Fitting an antibody to a DUF2528 family protein

This site on a DUF2528 family protein from Pseudomonadota poses a problem of mixed chemistry. Its strands, loops and helices place nonpolar side chains beside positive charges and polar groups. A binder has to cover the greasy surface while compensating any polar group it strips of water.

Target sequence: MSNIKTYAVKATWFNDAEVTLQVDLDLLTTELATEINTFWSSADSRLAAEDDDVVRAVIRMFGARAISLAMEQGGWDFSNQAYVVGLRTAQEVIDSYGEGWPNAKDLGISVIHAAAESVGFDDVELEAA

Starting antibody Fv: VH: QVQLQESGPGLVKPSQTLSLTCSFSGFSFDDDVAGVGWIRQPSGKGLEWLAHILFNDLKLYNPSLKSRLTISKDTSKNQVSLKITSVTAADTAVYFCAHVLLGYDVFDYWGQGTLVTVSS VL: DIQMTQSTSSLSASVGDRVTITCRASQSVDDYLNWYQQKPGKAVKLLIYYADSLESGVPSRFSGSGSGTDYTLTISSLQQEDFATYFCQQNYEFPLTFGQGTKLEIK

A model of the two together, with the target as the first chain:
């Protein structure tokens, strides 16, 4: 394994949701990332947001979906779990799309840390507008 | 190139604490997303996973041994330590440390092992 | 805990033979299954991960297959250096567990 990089994807809002992704850049090539990015709508916007780096655009898209999935499932907290297999988590993110992504073993992305809480009744306040 | 080397006492008396050290090169917890695991093999028997420690200090223990195990790391020295308290003859084994490739949770590089004998 | 069973503890074969080694899990491990090679006096070597992915530097005569609870390591044309003990290991859940090993011996 020769070209593995780590990326943090963080929500830009206050709840501090984040995931840490380990990416094998020998698997997630520019060619594969282009195929993934162009499958989904708004490909040009994602590419522009990452300064025309399509690999970064795909990693960012994956991470955003992982955070969203974690929230839908009631929150993920890898620091309190007994164990985590990162390819299992990555496959769950891929499965939530239904299509447009290769399986986790061919993609080269794994989830090695996550902290994302769902928003509950006690986490919000009601104010009259 | 990842290399790991175990060191230990060789001989330990029953009821004492067994201390093992894994010294490694080719990666560091400062620079790499990695883990180090401990596995043991009693003579003529299979392999038993004992514990992991990860770059972010997350620690995972085999539940059957958890009350007796302590794993720690010294990032500046590229070392991981394992302690096993209250040893018995059942703890006689070859002890291996191994690099854990995170994301896959596989042991892709192993040390050569160190024999520890528990004898009265 | 997931028990891993390698029903054959020892297997005799000749150079050039096609060899299969089997591994059974007590519950589905969904392809989170790895194979290792152990030789006396040498570090243990990872051969196959995620059921069928070949580790870098491992000869192409090694292959993995299977799904669910039943997995197989195949050596298509046995070489002199392949005489060793082979272990399967699941990484579906902790604690990580190994099969008891299959020793491959020269006939």
């Amino acid at each position: 394994m020769s070209n593995i990089k780590t990326y943090a994807v963080k929500a830009t809002w206050f709840n501090d949701a984040e995931v840490t992704l380990q990416v094998d850049l020998d698997l997630l090539t520019t060619e594969l990332a282009t195929e993934i990015n162009t499958f989904w709508s708004s490909a040009d916007s994602r590419l522009a947001a990452e300064d025309d780096d399509v690999v970064r655009a795909v990693i960012r898209m994956f991470g955003a979906r992982a955070i969203s999935l974690a929230m839908e499932q009631g929150g993920w907290d890898f620091s309190n779990q007994a164990y985590v297999v990162g390819l299992r988590t990555a496959q769950e993110v891929i499965d939530s799309y239904g299509e447009g992504w290769p399986n986790a073993k061919d993609l080269g992305i794994s989830v090695i840390h996550a902290a994302a809480e769902s928003v509950g009744f006690d986490d919000v306040e009601l104010e009259a507008a | 190139q990842v290399q790991l080397q175990e060191s230990g006492p060789g001989l330990v008396k029953p009821s004492q604490t067994l201390s093992l050290t894994c010294s490694f090169s080719g990666f560091s917890f400062d620079d790499d997303v990695a883990g180090v695991g401990w596995i043991r093999q009693p003579s003529g028997k299979g392999l038993e996973w004992l514990a992991h420690i990860l770059f972010n200090d997350l620690k995972l223990y085999n539940p059957s041994l958890k009350s007796r195990l302590t794993i720690s790391k010294d990032t500046s020295k590229n070392q991981v330590s394992l302690k096993i308290t209250s040893v018995t003859a059942a703890d006689t084994a070859v002890y291996f440390c191994a690099h854990v490739l995170l994301g896959y949770d596989v042991f892709d590089y192993w040390g050569q092992g160190t024999l520890v004998t528990v004898s009265s | 805990d997931i028990q891993m069973t390698q029903s054959t503890s020892s297997l005799s074969a000749s150079v050039g033979d096609r060899v299969t080694i089997t591994c059974r899990a007590s519950q589905s491990v969904d392809d989170y299954l790895n194979w290792y090679q152990q030789k006396p006096g040498k570090a243990v070597k990872l051969l196959i991960y995620y059921a069928d992915s070949l580790e870098s530097g491992v000869p192409s005569r090694f292959s993995g297959s299977g799904s669910g609870t039943d997995y197989t390591l195949t050596i298509s044309s046995l070489q002199q250096e392949d005489f060793a003990t082979y272990f399967c290991q699941q990484n579906y859940e902790f604690p990580l567990t190994f099969g008891q090993g299959t020793k491959l011996e020269i006939k």

All structures and binding effects described here are predicted, and none comes from a measurement. H: and L: mark the antibody's heavy and light chains, each numbered sequentially, and residues without a prefix belong to the target. Each mutant is made from and compared with the working design, the best so far, which is replaced only when a mutant improves on it.

1. The first mutant is H:G103→D + L:Y32→F. The glycine, in CDR-H3, makes a backbone-to-backbone hydrogen bond with L87. The tyrosine, in CDR-L1, lies against V85, L87 and R88 and hydrogen-bonds to the backbone of the latter two. By prediction, this is probably a worse binder. No reliable pose emerges, so losing the hydroxyl and burying a carboxylate are only candidate explanations.

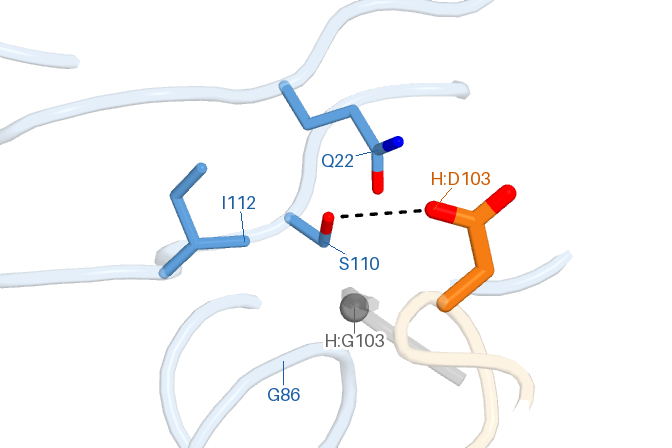
H:G103→D near Q22, G86, S110 and I112, with the old side chain gray, the new one orange and target residues blue. Dashes in these pictures mark polar contacts in a single prediction; the description keeps to bonds found in a majority of the models.

2. H:G103→V + L:Y92→E changes the same glycine and a CDR-L3 tyrosine that rests on R88 and bonds to it through its own backbone. As modelled, this mutant may well bind about as tightly as the working design. Its placement is uncertain, so contacts cannot explain the tolerance.

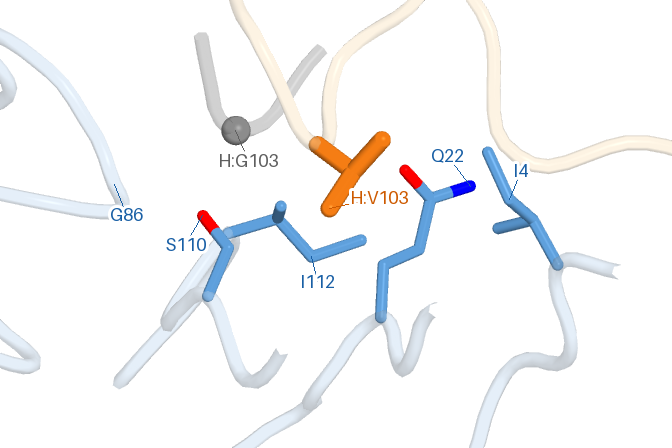
H:G103→V with I4, Q22, G86, S110 and I112.

3. In H:V33→L + H:L60→N, the CDR-H1 valine starts against I112, while the CDR-H2 leucine only grazes Q81, A82 and Y83. Predicted binding holds steady. H:L33 reaches T6 as well as I112, and H:N60 no longer brushes Y83. These small changes may cancel, or neither may matter much.

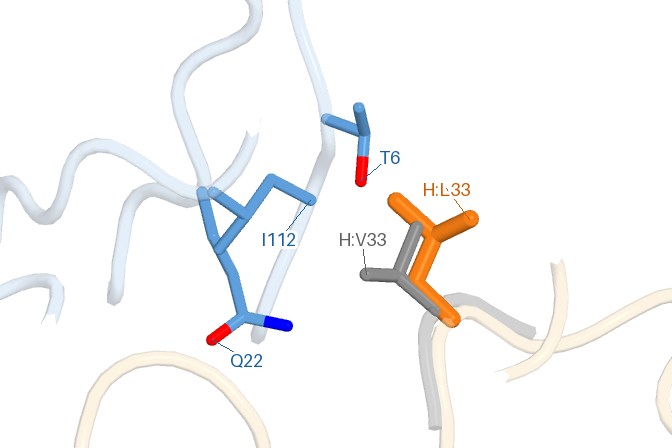
H:V33→L with T6, Q22 and I112.

4. H:L102→Y + L:Y50→A replaces a CDR-H3 leucine that skims Q22 and I112 and a CDR-L2 tyrosine lying against K105. Given these swaps, the mutant is expected to fall short of the working design. There is no dependable pose, but alanine plausibly leaves the lysine's hydrocarbon stem uncovered, and the new tyrosine may crowd the strands.

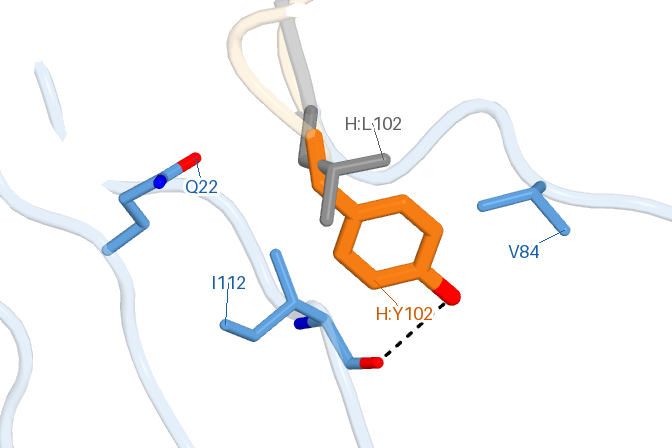
H:L102→Y with Q22, V84 and I112.

5. H:D105→K + L:Y92→P alters the CDR-H3 aspartate on V85 and the tyrosine on R88. Against this target, the mutant is predicted to be a worse binder than the working design. Its contacts are unresolved. Lysine may suit a site bearing R88 and K105 poorly, and proline may distort CDR-L3.

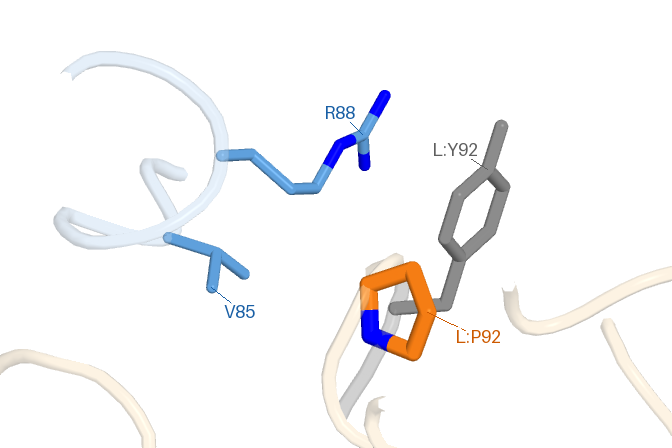
L:Y92→P, laid onto the earlier design's pose, with V85 and R88.

6. L:Y92→T + L:E93→Y changes that tyrosine again, along with the adjacent glutamate, which has only a glancing contact with R88. The computed effect on binding is unfavorable. Without a trustworthy pose, we can only suggest that removing a negative charge near the arginine, or reshaping the loop, has a cost.

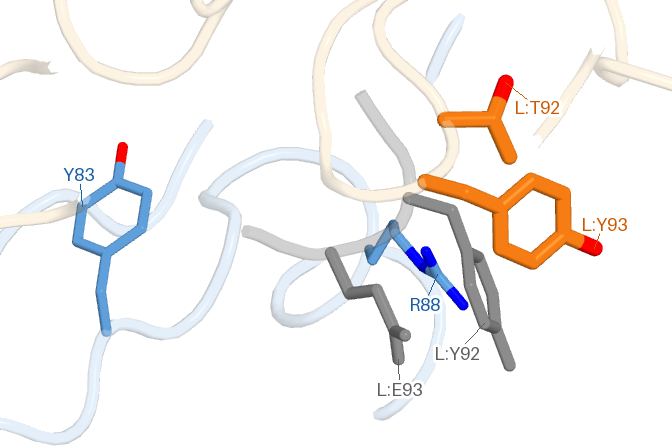
L:Y92→T + L:E93→Y with Y83 and R88.

7. H:F55→W enlarges a CDR-H2 ring that has no consistent target contact. The prediction is that this is probably a better binder, and it becomes the working design. Tryptophan settles against I112, and elsewhere L:Y50 gains contact with L87. A lone swap can take the credit, and the likely reason is that the larger indole reaches nonpolar surface that phenylalanine misses.

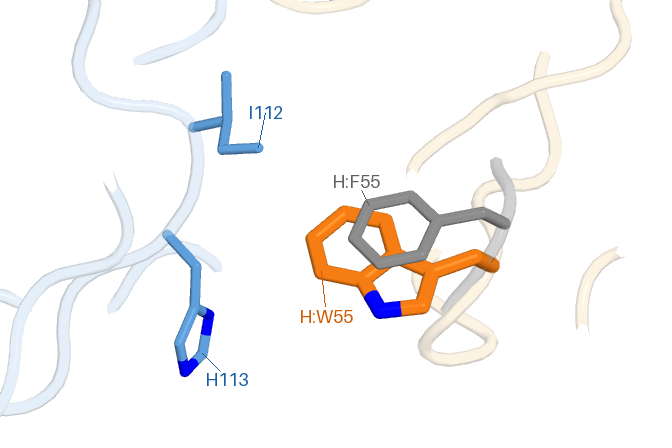
H:F55→W with I112 and H113.

8. H:L101→F + L:Y92→M swaps a CDR-H3 leucine resting on M1 and I4, together with the tyrosine on R88. This mutant may well bind less tightly than the working design, according to the prediction. No clear binding geometry is found. A rigid ring may fit poorly where leucine sits, but either swap could be responsible.

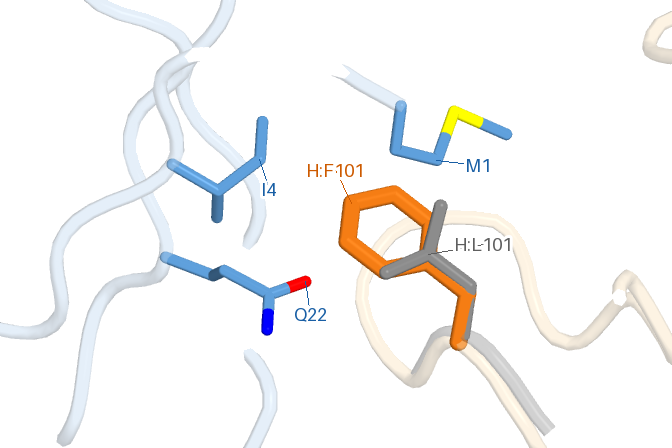
H:L101→F with M1, I4 and Q22.

9. H:V33→G + H:L54→D removes a valine now touching T6 and I112 and replaces a CDR-H2 leucine with no stable target contact. Predicted binding improves greatly, and both swaps enter the working design. Glycine only brushes T6, Q22 and I112, and aspartate finds no lasting partner. However, H:W55 gains T20, and H:D105 rests on V85 as it does in the starting design. The benefit therefore seems indirect, perhaps a reseating of the loops, and cannot be assigned to either swap.

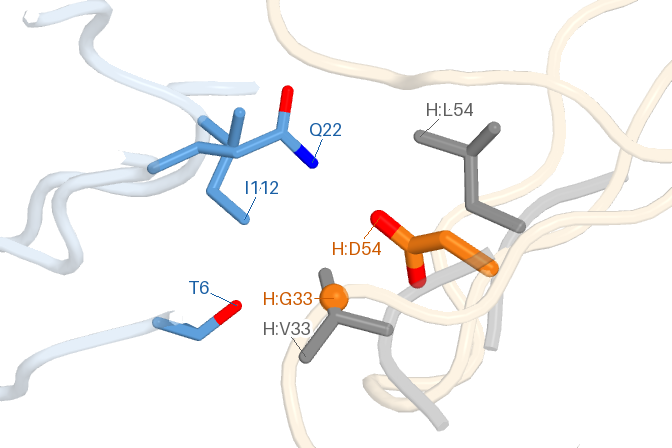
H:V33→G + H:L54→D with T6, Q22 and I112.

10. H:L102→N + H:Y104→V changes the CDR-H3 leucine now seated on I112 and the tyrosine covering M1 and L87. With these swaps, binding is expected to fall far short of the working design's. The pose is uncertain, but making one side chain polar and the other smaller probably sacrifices nonpolar burial.

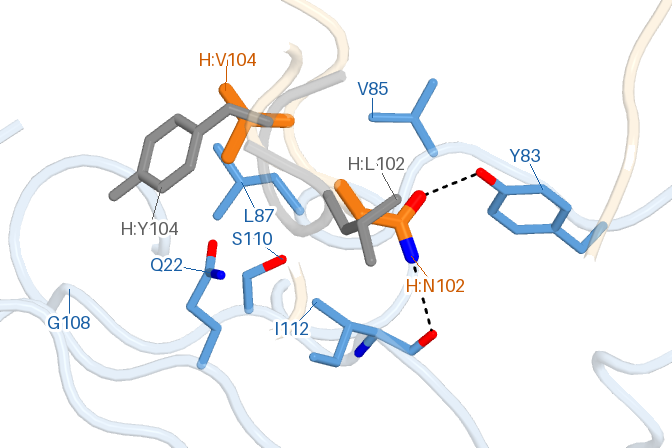
H:L102→N + H:Y104→V with Q22, Y83, V85, L87 and I112.

11. H:D31→P replaces a CDR-H1 aspartate that has no persistent contact with the target. The mutant is modelled as a worse binder than the working design. Proline finds no partner either, so contacts do not explain the loss. Its ring may restrict the backbone in a way that disturbs the loop.

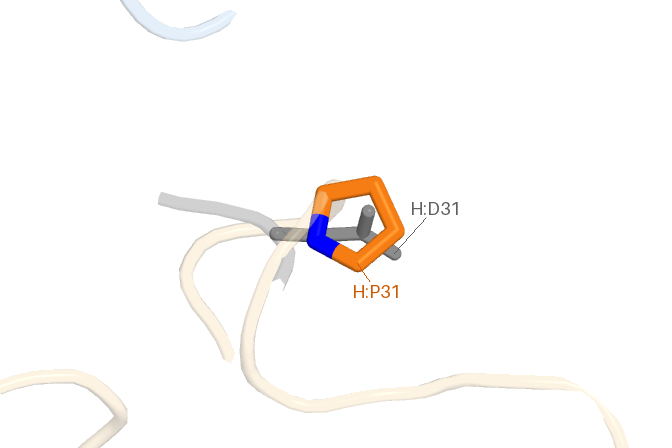
H:D31→P, with no target residue close enough to draw.

12. In H:L101→S + H:G103→L, the old leucine touches M1 and Q22, and the glycine backbone bonds to Q22 and to the backbone of G86 and L87. The computed result is essentially no effect. Serine makes no steady contact, and L:Y49 loses M1. H:L103 lies against I4, Q22, D24 and S110, with its backbone bonding to Q22 and S110. New hydrogen bonds also join H:G33 to Q22, H:Y104 to D24 and H:D105 to G86. The loop apparently trades one set of contacts for another of similar worth.

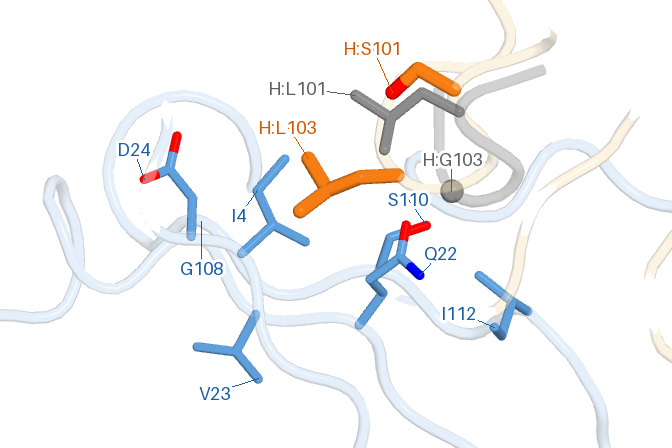
H:L101→S + H:G103→L with I4, Q22, D24, S110 and I112.

13. L:F94→Y adds a hydroxyl to the CDR-L3 ring that sits against Y83. For predicted binding, this is probably a neutral change. Tyrosine keeps the same contact, suggesting that the ring does the work and the hydroxyl adds little.

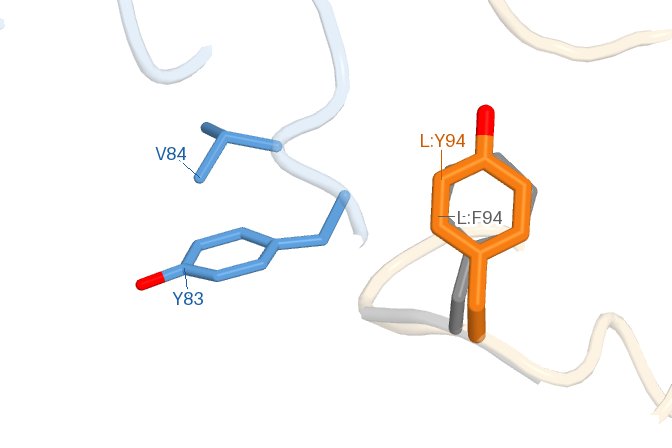
L:F94→Y with Y83 and V84.

14. H:L102→Y + L:Y92→S revisits the leucine on I112 and the tyrosine on R88. As modelled, the mutant may well bind far less tightly than the working design. H:Y102 still touches I112, serine hydrogen-bonds to R88, and H:G103 and H:Y104 pick up S110. But H:W55 loses T20 and H113, and H:N56 loses its hydrogen bond to H113. Extra bulk at H:102 may lever CDR-H2 away, although the serine could contribute.

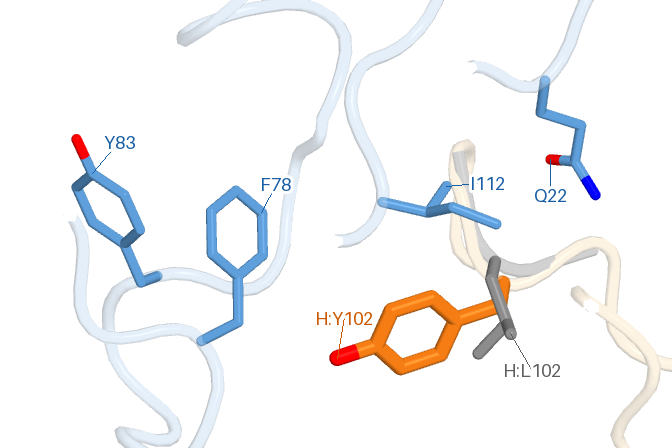
H:L102→Y with Q22, F78, Y83 and I112.

15. H:L58→K + H:D105→L replaces a CDR-H2 leucine touching S79 and Y83 and the aspartate on V85. Computed binding improves, and both swaps join the working design. Lysine lies along F78 and Y83 and hydrogen-bonds to the backbone of F78 and Q81. H:L105 keeps the V85 contact, while L:Y32 loses its packing against L87. Either swap could help, since an ammonium group suits backbone carbonyls and leucine matches valine better than a carboxylate does.

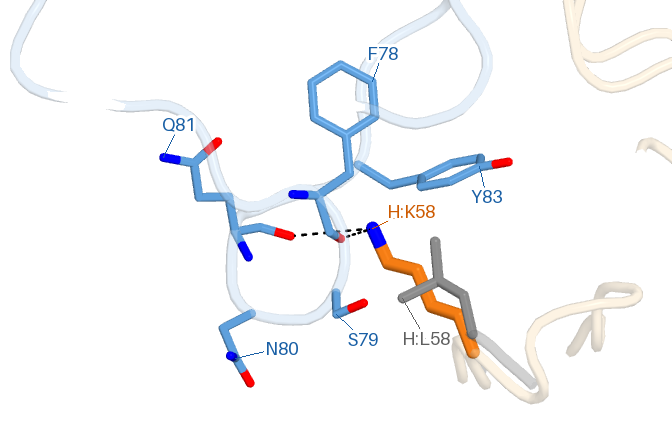
H:L58→K with F78, S79, N80, Q81 and Y83.

16. L:Y92→N changes only the tyrosine that leans on R88 and bonds to it through the backbone. The mutant is expected to roughly equal the working design in binding. Asparagine gives up the packing but hydrogen-bonds to R88, and the L:Y50 backbone gains a bond to K105. The ring thus appears dispensable, which cautions against blaming its loss for the earlier paired setbacks.

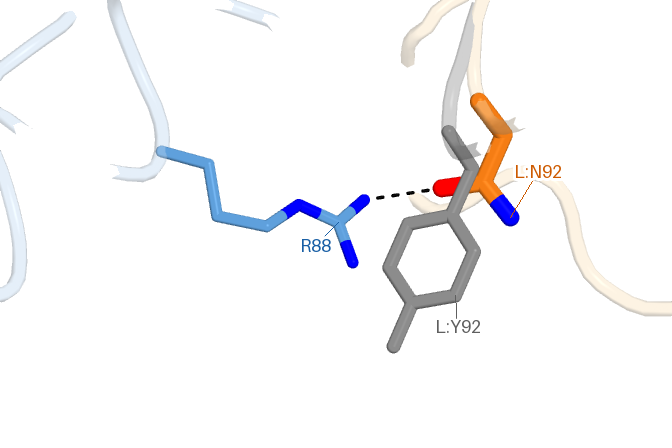
L:Y92→N with R88.

17. H:G33→A + L:D52→E enlarges the glycine that skirts T6, Q22 and I112 and lengthens the CDR-L2 aspartate salt-bridged to K105. The mutant is predicted to be about as good a binder as the working design. Alanine meets T6, and glutamate keeps the salt bridge while lying against K105, but the H:D32 backbone loses its bond to T6. The gains and the loss plausibly balance.

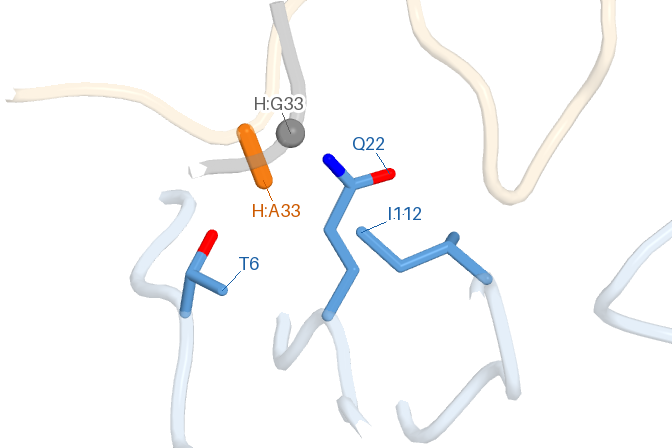
H:G33→A with T6, Q22 and I112.

The best design is mutant 15, which carries H:V33→G + H:L54→D + H:F55→W + H:L58→K + H:D105→L and the original light chain. It is predicted to bind far better than the start, with moderate confidence in its modelled interface.

Final sequence: VH: QVQLQESGPGLVKPSQTLSLTCSFSGFSFDDDGAGVGWIRQPSGKGLEWLAHIDWNDKKLYNPSLKSRLTISKDTSKNQVSLKITSVTAADTAVYFCAHVLLGYLVFDYWGQGTLVTVSS VL: DIQMTQSTSSLSASVGDRVTITCRASQSVDDYLNWYQQKPGKAVKLLIYYADSLESGVPSRFSGSGSGTDYTLTISSLQQEDFATYFCQQNYEFPLTFGQGTKLEIK

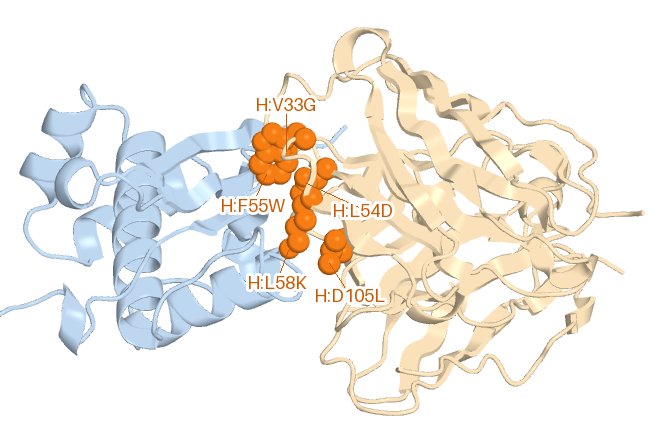
The final complex, with the target pale blue, the binder pale orange and side chains that differ from the start as orange spheres.

The predictions favor nonpolar cover on the target's strands, with tryptophan at H:55 over T20, I112 and H113, and leucine at H:102 on I112. Around V85, L87 and R88, they favor leucine at H:105 and tyrosines at H:104, L:32 and L:50, while either phenylalanine or tyrosine at L:94 serves Y83. Polar contacts complete the fit: lysine at H:58 for the F78 and Q81 backbone, the H:G103 backbone for Q22, G86 and L87, an acid at L:52 for K105, and tyrosine or asparagine at L:92 for R88. Glycine at H:33 with aspartate at H:54 is supported only as a pair, as are the swaps at H:58 and H:105.

The clearest thing to avoid is proline at H:31, which lowers predicted binding on its own. Paired swaps also argue, less directly, against tyrosine or asparagine at H:102, phenylalanine at H:101, aspartate at H:103, lysine at H:105, and trimming the tyrosines that surround L87.